Designing a nanobody against a DUF1840 protein

Our target is a DUF1840 domain-containing protein from Pseudomonadota.

Target sequence: MLVKFDSHVGSFSMFGETAETLLHMMGHSGTIPSAILAEDIPAALARLEQAVAVAPDPPEADDDDEDPEKKSPVSLRQRAFPLIELLRRAAEGGHSVTWSKA

Starting nanobody, numbered sequentially along the chain: EVQLVESGGGLVQAGGSLGLSCSASGLDISHYIMGWYRQAPGKQREFVARIISDGHKNYADTVKGRFTISRDNAKNTVYLQMNSLKPEDTAVYYCSSDRFLRPAYWGQGTLVTVSS

Backbone model:
Amino acid sequence: MLVKFDSHVGSFSMFGETAETLLHMMGHSGTIPSAILAEDIPAALARLEQAVAVAPDPPEADDDDEDPEKKSPVSLRQRAFPLIELLRRAAEGGHSVTWSKA
Amino acid sequence: EVQLVESGGGLVQAGGSLGLSCSASGLDISHYIMGWYRQAPGKQREFVARIISDGHKNYADTVKGRFTISRDNAKNTVYLQMNSLKPEDTAVYYCSSDRFLRPAYWGQGTLVTVSS
């Protein structure tokens, strides 16, 4: 499932499991569809950035170097980057952000 | 204290229309996400519609094209216009408010009965 985040300042999509995780980290219930008001974004962004900064990196593949199916090299911080940038730009412009199933 | 008071519910024939109102006090709806949910007997409460302070609206698929959410910030009131009503729309309709890191508030509900 893809979730689309949308604002006047841009939009992007991400996998729904990642979206729910990030929404919870920023202090939202994780409800889809939903929204965040522009004036609430700075507090949400601070919570999200702090949460992803302390989130454990994905474990490396097991001791078997031949198992490419266990590749998950992208950290949660890296997967969060588009959302963080959208939120930052929306707050700067005074715009809300909404999200819904793509 | 925050109060959300729904009104406008009643009995209406299938195919008919009904307008609901939600009058808010104790909060300024222009700073909240306002919404409507409904609960039919024996079912879970379900999302119907949402309106945000910048004018964006969201609808459940089951009501798109038939229901319209709106608001009047000067009256601190949210509306739900329901057209082309079906018996399946029979439920208690609840007004809700939501804001990040604030308690959610709910009205006591207004009953809508759609007869065939």

Every structure and binding outcome here comes from computational prediction, not from measurement.

Mutant 1. We begin in the binder's CDR1 with His31Arg, and the predicted effect on binding is essentially none. The histidine hydrogen-bonds to target Glu39. Arginine might seem a natural partner for that acid, but this mutant cannot be placed reliably on the target, so we cannot tell whether they pair. The starting design remains the running best.

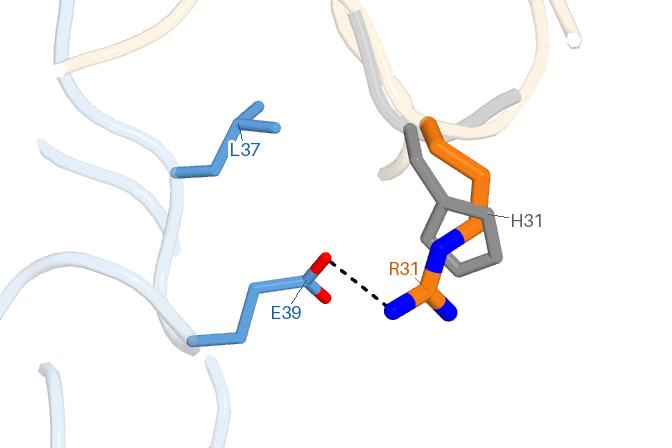
His31Arg beside target Leu37 and Glu39, with the old side chain gray, the new one orange and target residues blue. Each close-up shows one of several predicted models, with close polar atoms joined by dashes; a bond that most other predictions lack is treated as absent in the text.

Mutant 2. Against the running best, Arg99Gly in CDR3 is predicted to leave us a poorer binder. The arginine lies against target Leu37 and Asp40 and forms salt bridges with Glu39 and Asp40. The mutant's placement is uncertain, but glycine has no side chain to offer these acids, which probably explains the loss. We keep arginine.

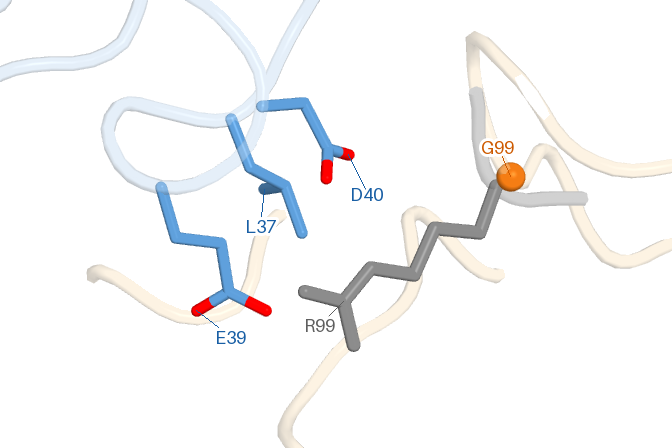
Arg99Gly with target Leu37, Glu39 and Asp40.

Mutant 3. Further along CDR3, the Leu101Val variant performs worse than the running best in the prediction. Leucine rests on target Arg47. The shorter valine may fail to reach it, although we have no trustworthy structure to check. Leucine stays.

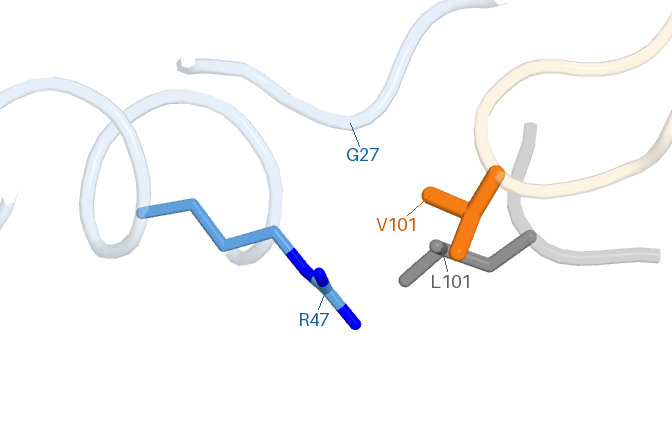
Leu101Val with target Gly27 and Arg47.

Mutant 4. With Asn58Met in CDR2, the binder is expected to hold the target more firmly. Asparagine has no lasting contact, whereas methionine reaches target Ser34, so a longer, nonpolar side chain seems to add useful packing. Elsewhere, binder Phe100 picks up target Arg47, while binder Arg99 loses its packing against Leu37 and Asp40. We carry Met58 forward.

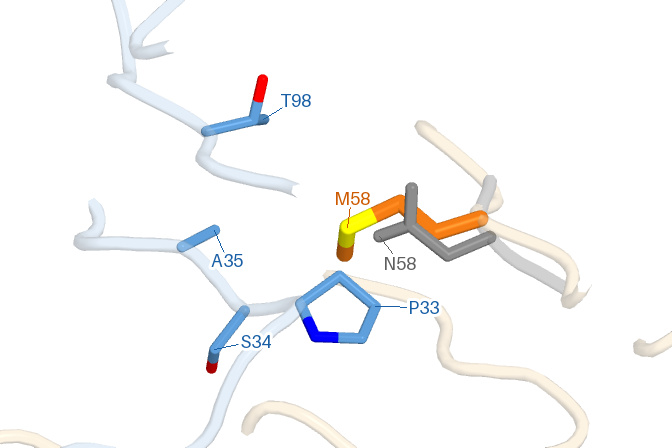
Asn58Met with target Pro33, Ser34, Ala35 and Thr98.

Mutant 5. For Ser53Glu, also in CDR2, the prediction is a decrease in binding. Serine only grazes target Leu37; glutamate settles against it, and binder Arg99 regains packing on target Asp40. Added contacts do not explain a loss, though placing a negative charge against a hydrophobic residue may be costly. We keep serine.

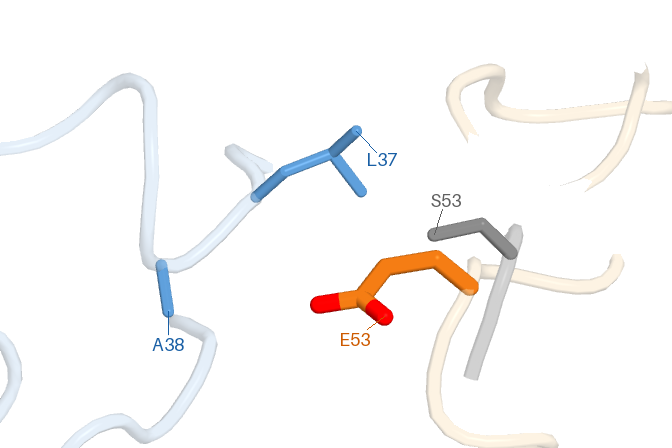
Ser53Glu with target Leu37 and Ala38.

Mutant 6. Asp98Asn in CDR3 is predicted to leave the binder about as good as the running best. Replacing the acid with an amide removes a hydrogen bond to target Ser29, and binder Phe100 comes away from target Arg47. Apparently neither contact contributes much here. The change is not kept.

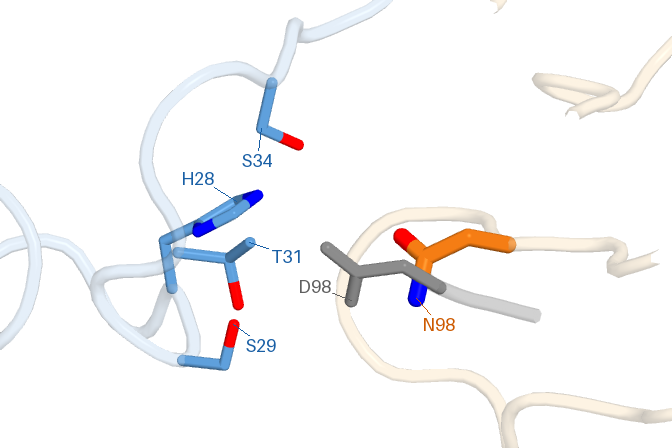
Asp98Asn with target His28, Ser29, Thr31 and Ser34.

Mutant 7. The CDR3 variant Phe100Tyr is computed to perform better than the running best. Phenylalanine sits among target Met26, Gly27, Ile36, Asp40, Ala43, Ala44 and Arg47. Tyrosine keeps most of these, trades Arg47 for His28, and hydrogen-bonds to the Met26 backbone. Its hydroxyl plausibly anchors a ring that already fits. Binder Arg99 also lies against target Asp40 again. We carry Tyr100 forward.

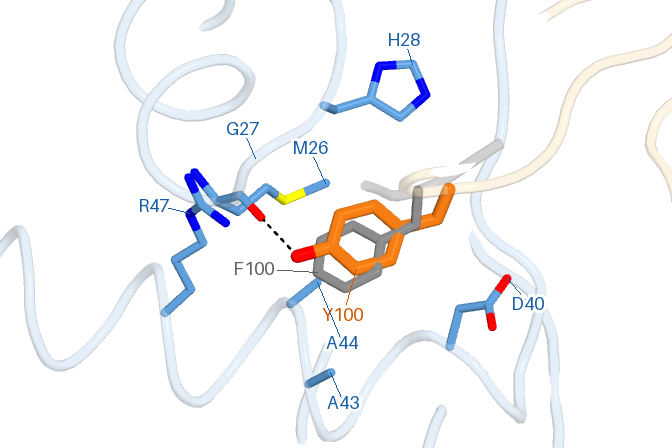
Phe100Tyr with target Met26, Gly27, His28, Asp40, Ala43, Ala44 and Arg47.

Mutant 8. With Asp54Leu in CDR2, the modelled binder holds the target about as firmly as before. Aspartate hydrogen-bonds to target Ser96, and leucine finds no stable partner. That bond therefore looks dispensable, perhaps because water serves both groups nearly as well. We stay with aspartate.

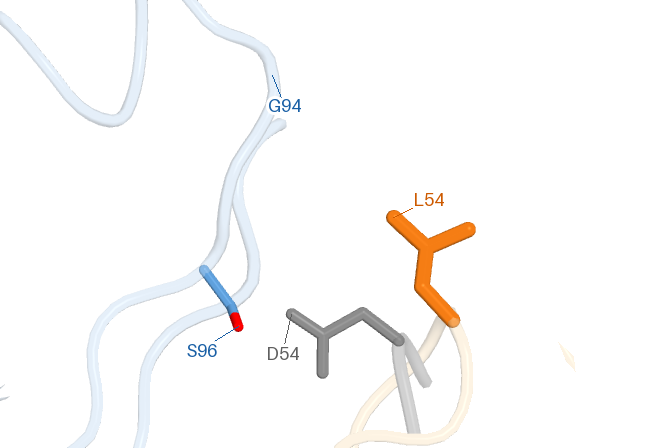
Asp54Leu with target Gly94 and Ser96.

Mutant 9. For Arg99Tyr in CDR3, the predicted effect is a large decrease in binding. In the running best, arginine leans on target Leu37 and Asp40 and makes a salt bridge with the latter. Tyrosine cannot supply the charge, and its rigid ring may fit badly, but the mutant's structure is too uncertain to say. Arginine stays.

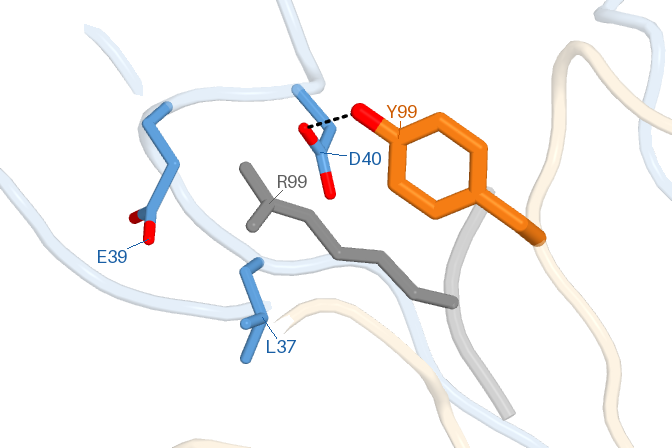
Arg99Tyr with target Leu37, Glu39 and Asp40.

Mutant 10. Against the running best, Ile52Asn in CDR2 is predicted to give a poorer binder. Isoleucine contacts target Ala35; asparagine instead touches and hydrogen-bonds to target Ser96. Binder Ser53 also gains target Leu37, and binder Asp54 bonds to the Ser96 backbone. Perhaps these gains cannot repay the cost of putting a polar amide where a branched hydrocarbon sat. We set the change aside.

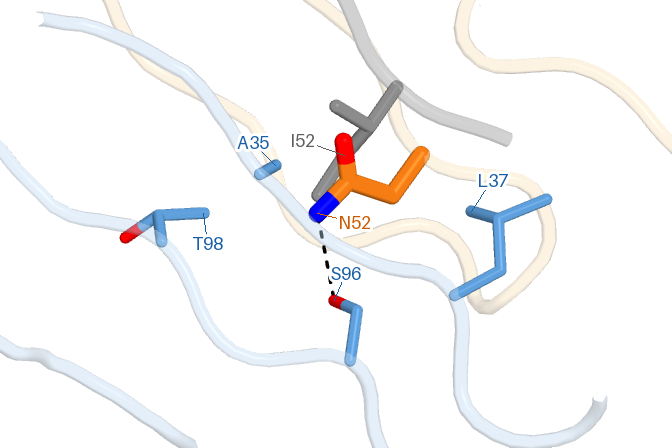
Ile52Asn with target Ala35, Leu37, Ser96 and Thr98.

Mutant 11. The CDR3 variant Arg99Asn is expected to perform worse than the running best. Asparagine hardly reaches target Leu37 and Asp40, and the salt bridge disappears. New hydrogen bonds form from binder Asp98 to target Ser29 and from binder Tyr100 to the backbone of target Ala43 and Ala44, yet they do not compensate. Arginine's reach and charge seem to matter, and we retain it.

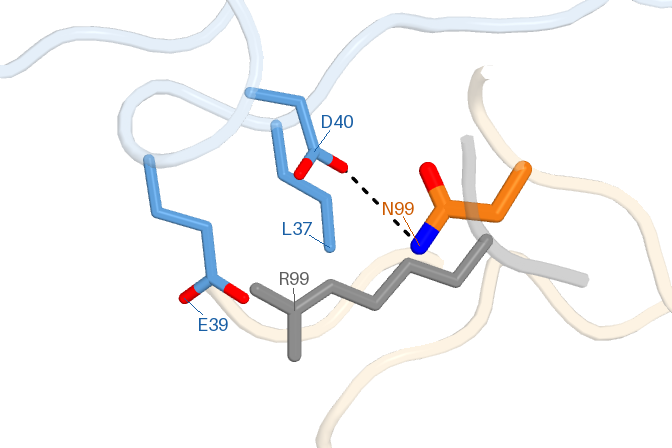
Arg99Asn with target Leu37, Glu39 and Asp40.

Mutant 12. With Arg50Leu in CDR2, the binder is predicted to grip the target more firmly. Arginine hydrogen-bonds to the backbone of target Pro33, whereas leucine nestles against that residue. A compact hydrocarbon probably suits the proline better than a long, charged side chain. Binder Ser53, Met58 and Leu101 also gain contacts with target Leu37, Ser100 and Gly27, respectively, while binder Arg99 loses packing on Asp40. We carry Leu50 forward.

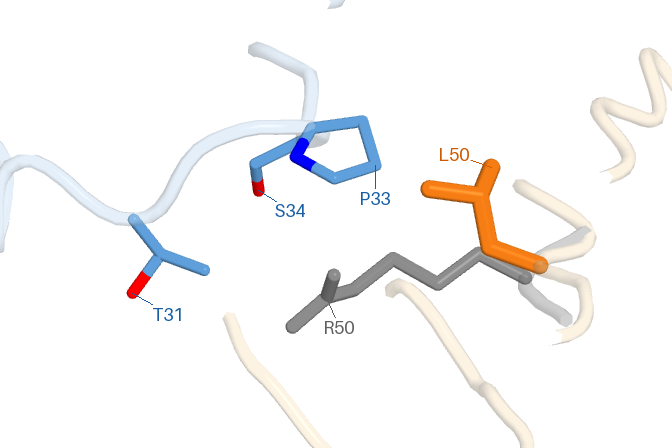
Arg50Leu with target Thr31, Pro33 and Ser34.

Mutant 13. For Met58Arg in CDR2, the computed result is a large drop in binding. Methionine by now spans target Pro33, Thr98 and Ser100. Arginine exchanges that packing for a hydrogen bond to Ser100, and binder Ser53 leaves target Leu37. Length alone seems insufficient here; nonpolar character appears to count too. Methionine stays.

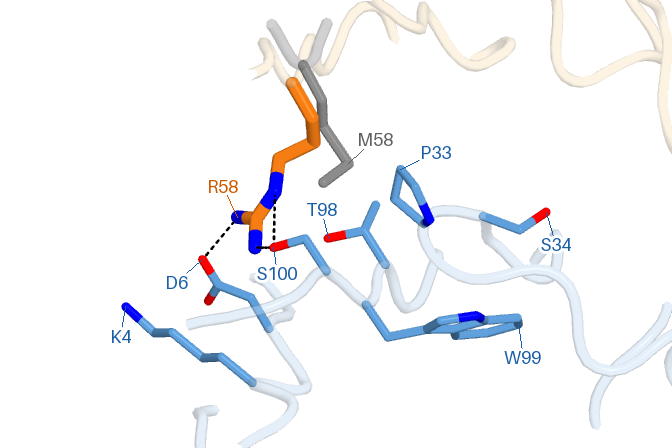
Met58Arg with target residues including Pro33, Ser34, Thr98, Trp99 and Ser100.

Mutant 14. Asp54Pro in CDR2 is predicted to leave binding essentially unchanged. The aspartate's hydrogen bond to target Ser96 goes, but binder His56 makes one instead. Binder Ile33 takes over from Ser53 against target Leu37, and binder Leu50 loses target Pro33. Neighbors seem able to cover for this position. We keep the running best.

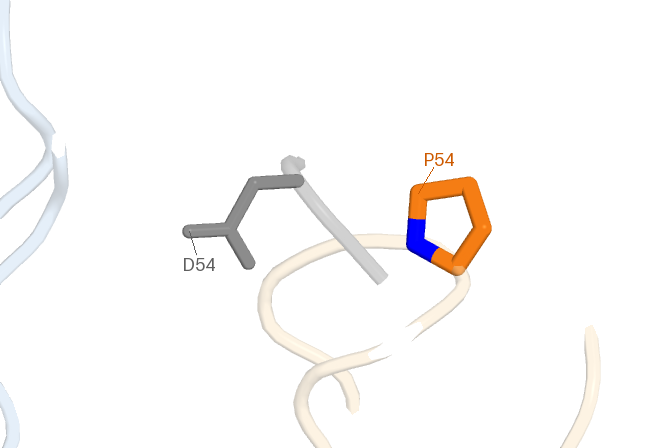
Asp54Pro, with the old binder overlaid on the new pose and no target residue near enough to draw.

Mutant 15. The CDR2 variant Ile52Thr performs better than the running best in the prediction. Isoleucine now only brushes target Ala35, Leu37, Ser96 and Thr98. Threonine fits against Leu37 and Ser96 and hydrogen-bonds to the serine. Asparagine also bonds to Ser96, so the difference may lie in threonine's compact, branched shape, or in Leu50 now being present. Binder Ile33 and Asp54 gain target Leu37 and His95, respectively, and binder Leu50 shifts from target Pro33 to Ser34. We carry Thr52 forward.

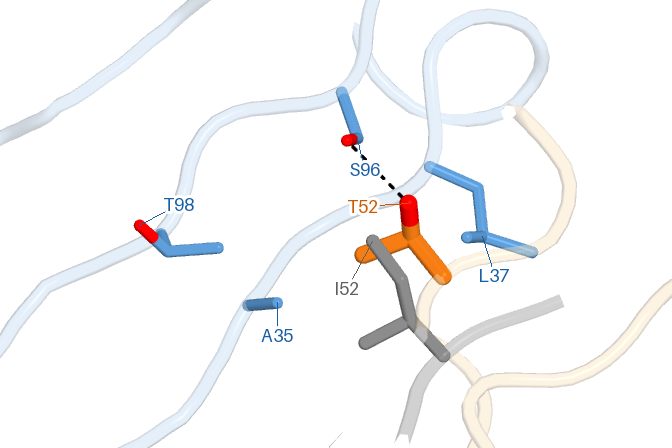
Ile52Thr with target Ala35, Leu37, Ser96 and Thr98.

Mutant 16. With Leu101Ile in CDR3, the binder is expected to hold the target far less firmly. Both side chains make only glancing contact with target Gly27 and Arg47, so the contacts do not explain this. Isoleucine, like valine, branches next to the backbone, which might disturb the loop. We keep leucine.

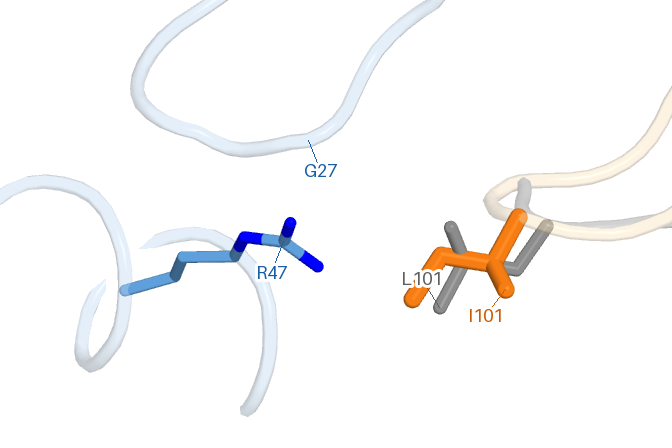
Leu101Ile with target Gly27 and Arg47.

Mutant 17. For Thr52Arg in CDR2, the prediction is a steep decrease in binding. Threonine sits against target Leu37 and bonds to Ser96, while the mutant has no dependable placement. Arginine is probably too bulky for this spot, or its charge too costly to bury. Threonine stays.

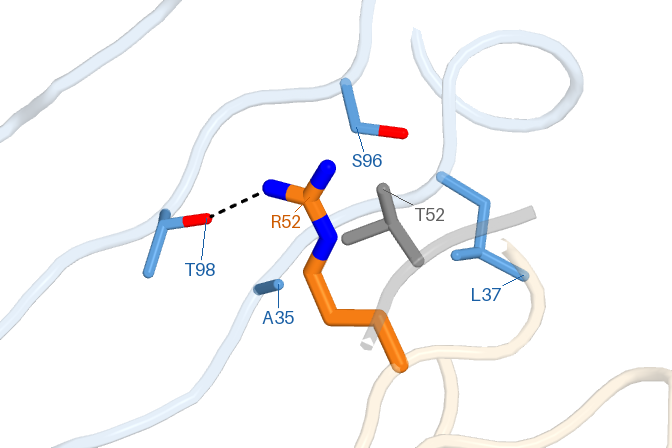
Thr52Arg with target Ala35, Leu37, Ser96 and Thr98.

Mutant 18. Asp98Ser in CDR3 is predicted to leave the binder on par with the running best. Aspartate now merely skims target Ser34, and serine makes no consistent contact. As with asparagine, there seems little to lose here. The change is not kept.

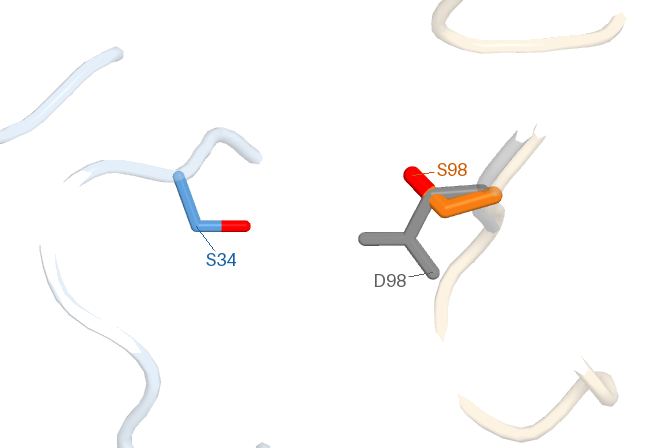
Asp98Ser with target Ser34.

Our overall best design combines Arg50Leu, Ile52Thr, Asn58Met and Phe100Tyr. It is predicted to bind far better than the starting nanobody, and its interface is modelled with confidence.

Final sequence: EVQLVESGGGLVQAGGSLGLSCSASGLDISHYIMGWYRQAPGKQREFVALITSDGHKMYADTVKGRFTISRDNAKNTVYLQMNSLKPEDTAVYYCSSDRYLRPAYWGQGTLVTVSS

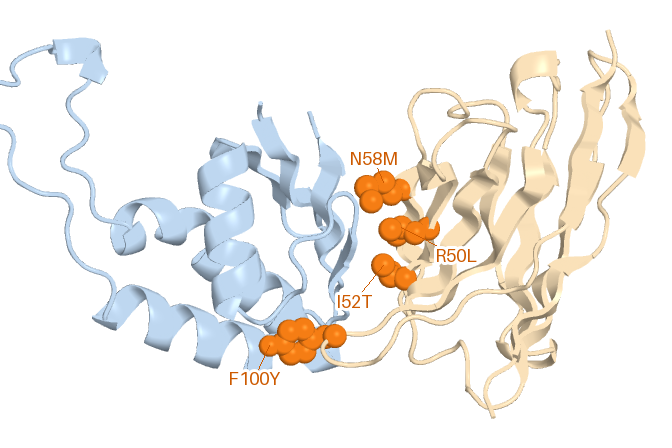
The final complex, with the target pale blue, the binder pale orange and the changed side chains as orange spheres.

So what does this target want from a binder? In CDR3, the predictions favor tyrosine at position 100, with its ring among target Met26, Ile36, Ala43 and Ala44 and a hydrogen bond to the Met26 backbone. Beside it, they favor arginine at binder position 99, paired with target Asp40, and leucine at 101.

In CDR2, they favor nonpolar side chains at positions 50 and 58: leucine against target Ser34, and methionine across target Pro33, Thr98 and Trp99. At binder position 52 they prefer threonine, which combines packing on target Leu37 with a hydrogen bond to Ser96. Binder Ile33, Phe47 and His56 also line the interface, but their importance is untested. Positions 31, 54 and 98 tolerate the changes tried without predicted gain.

The predictions argue against removing the binder's Arg99, against valine or isoleucine at 101, and against glutamate at 53, asparagine at 52, or arginine at 52 or 58. On this surface, they tend to reward a new hydrogen bond when good packing comes with it.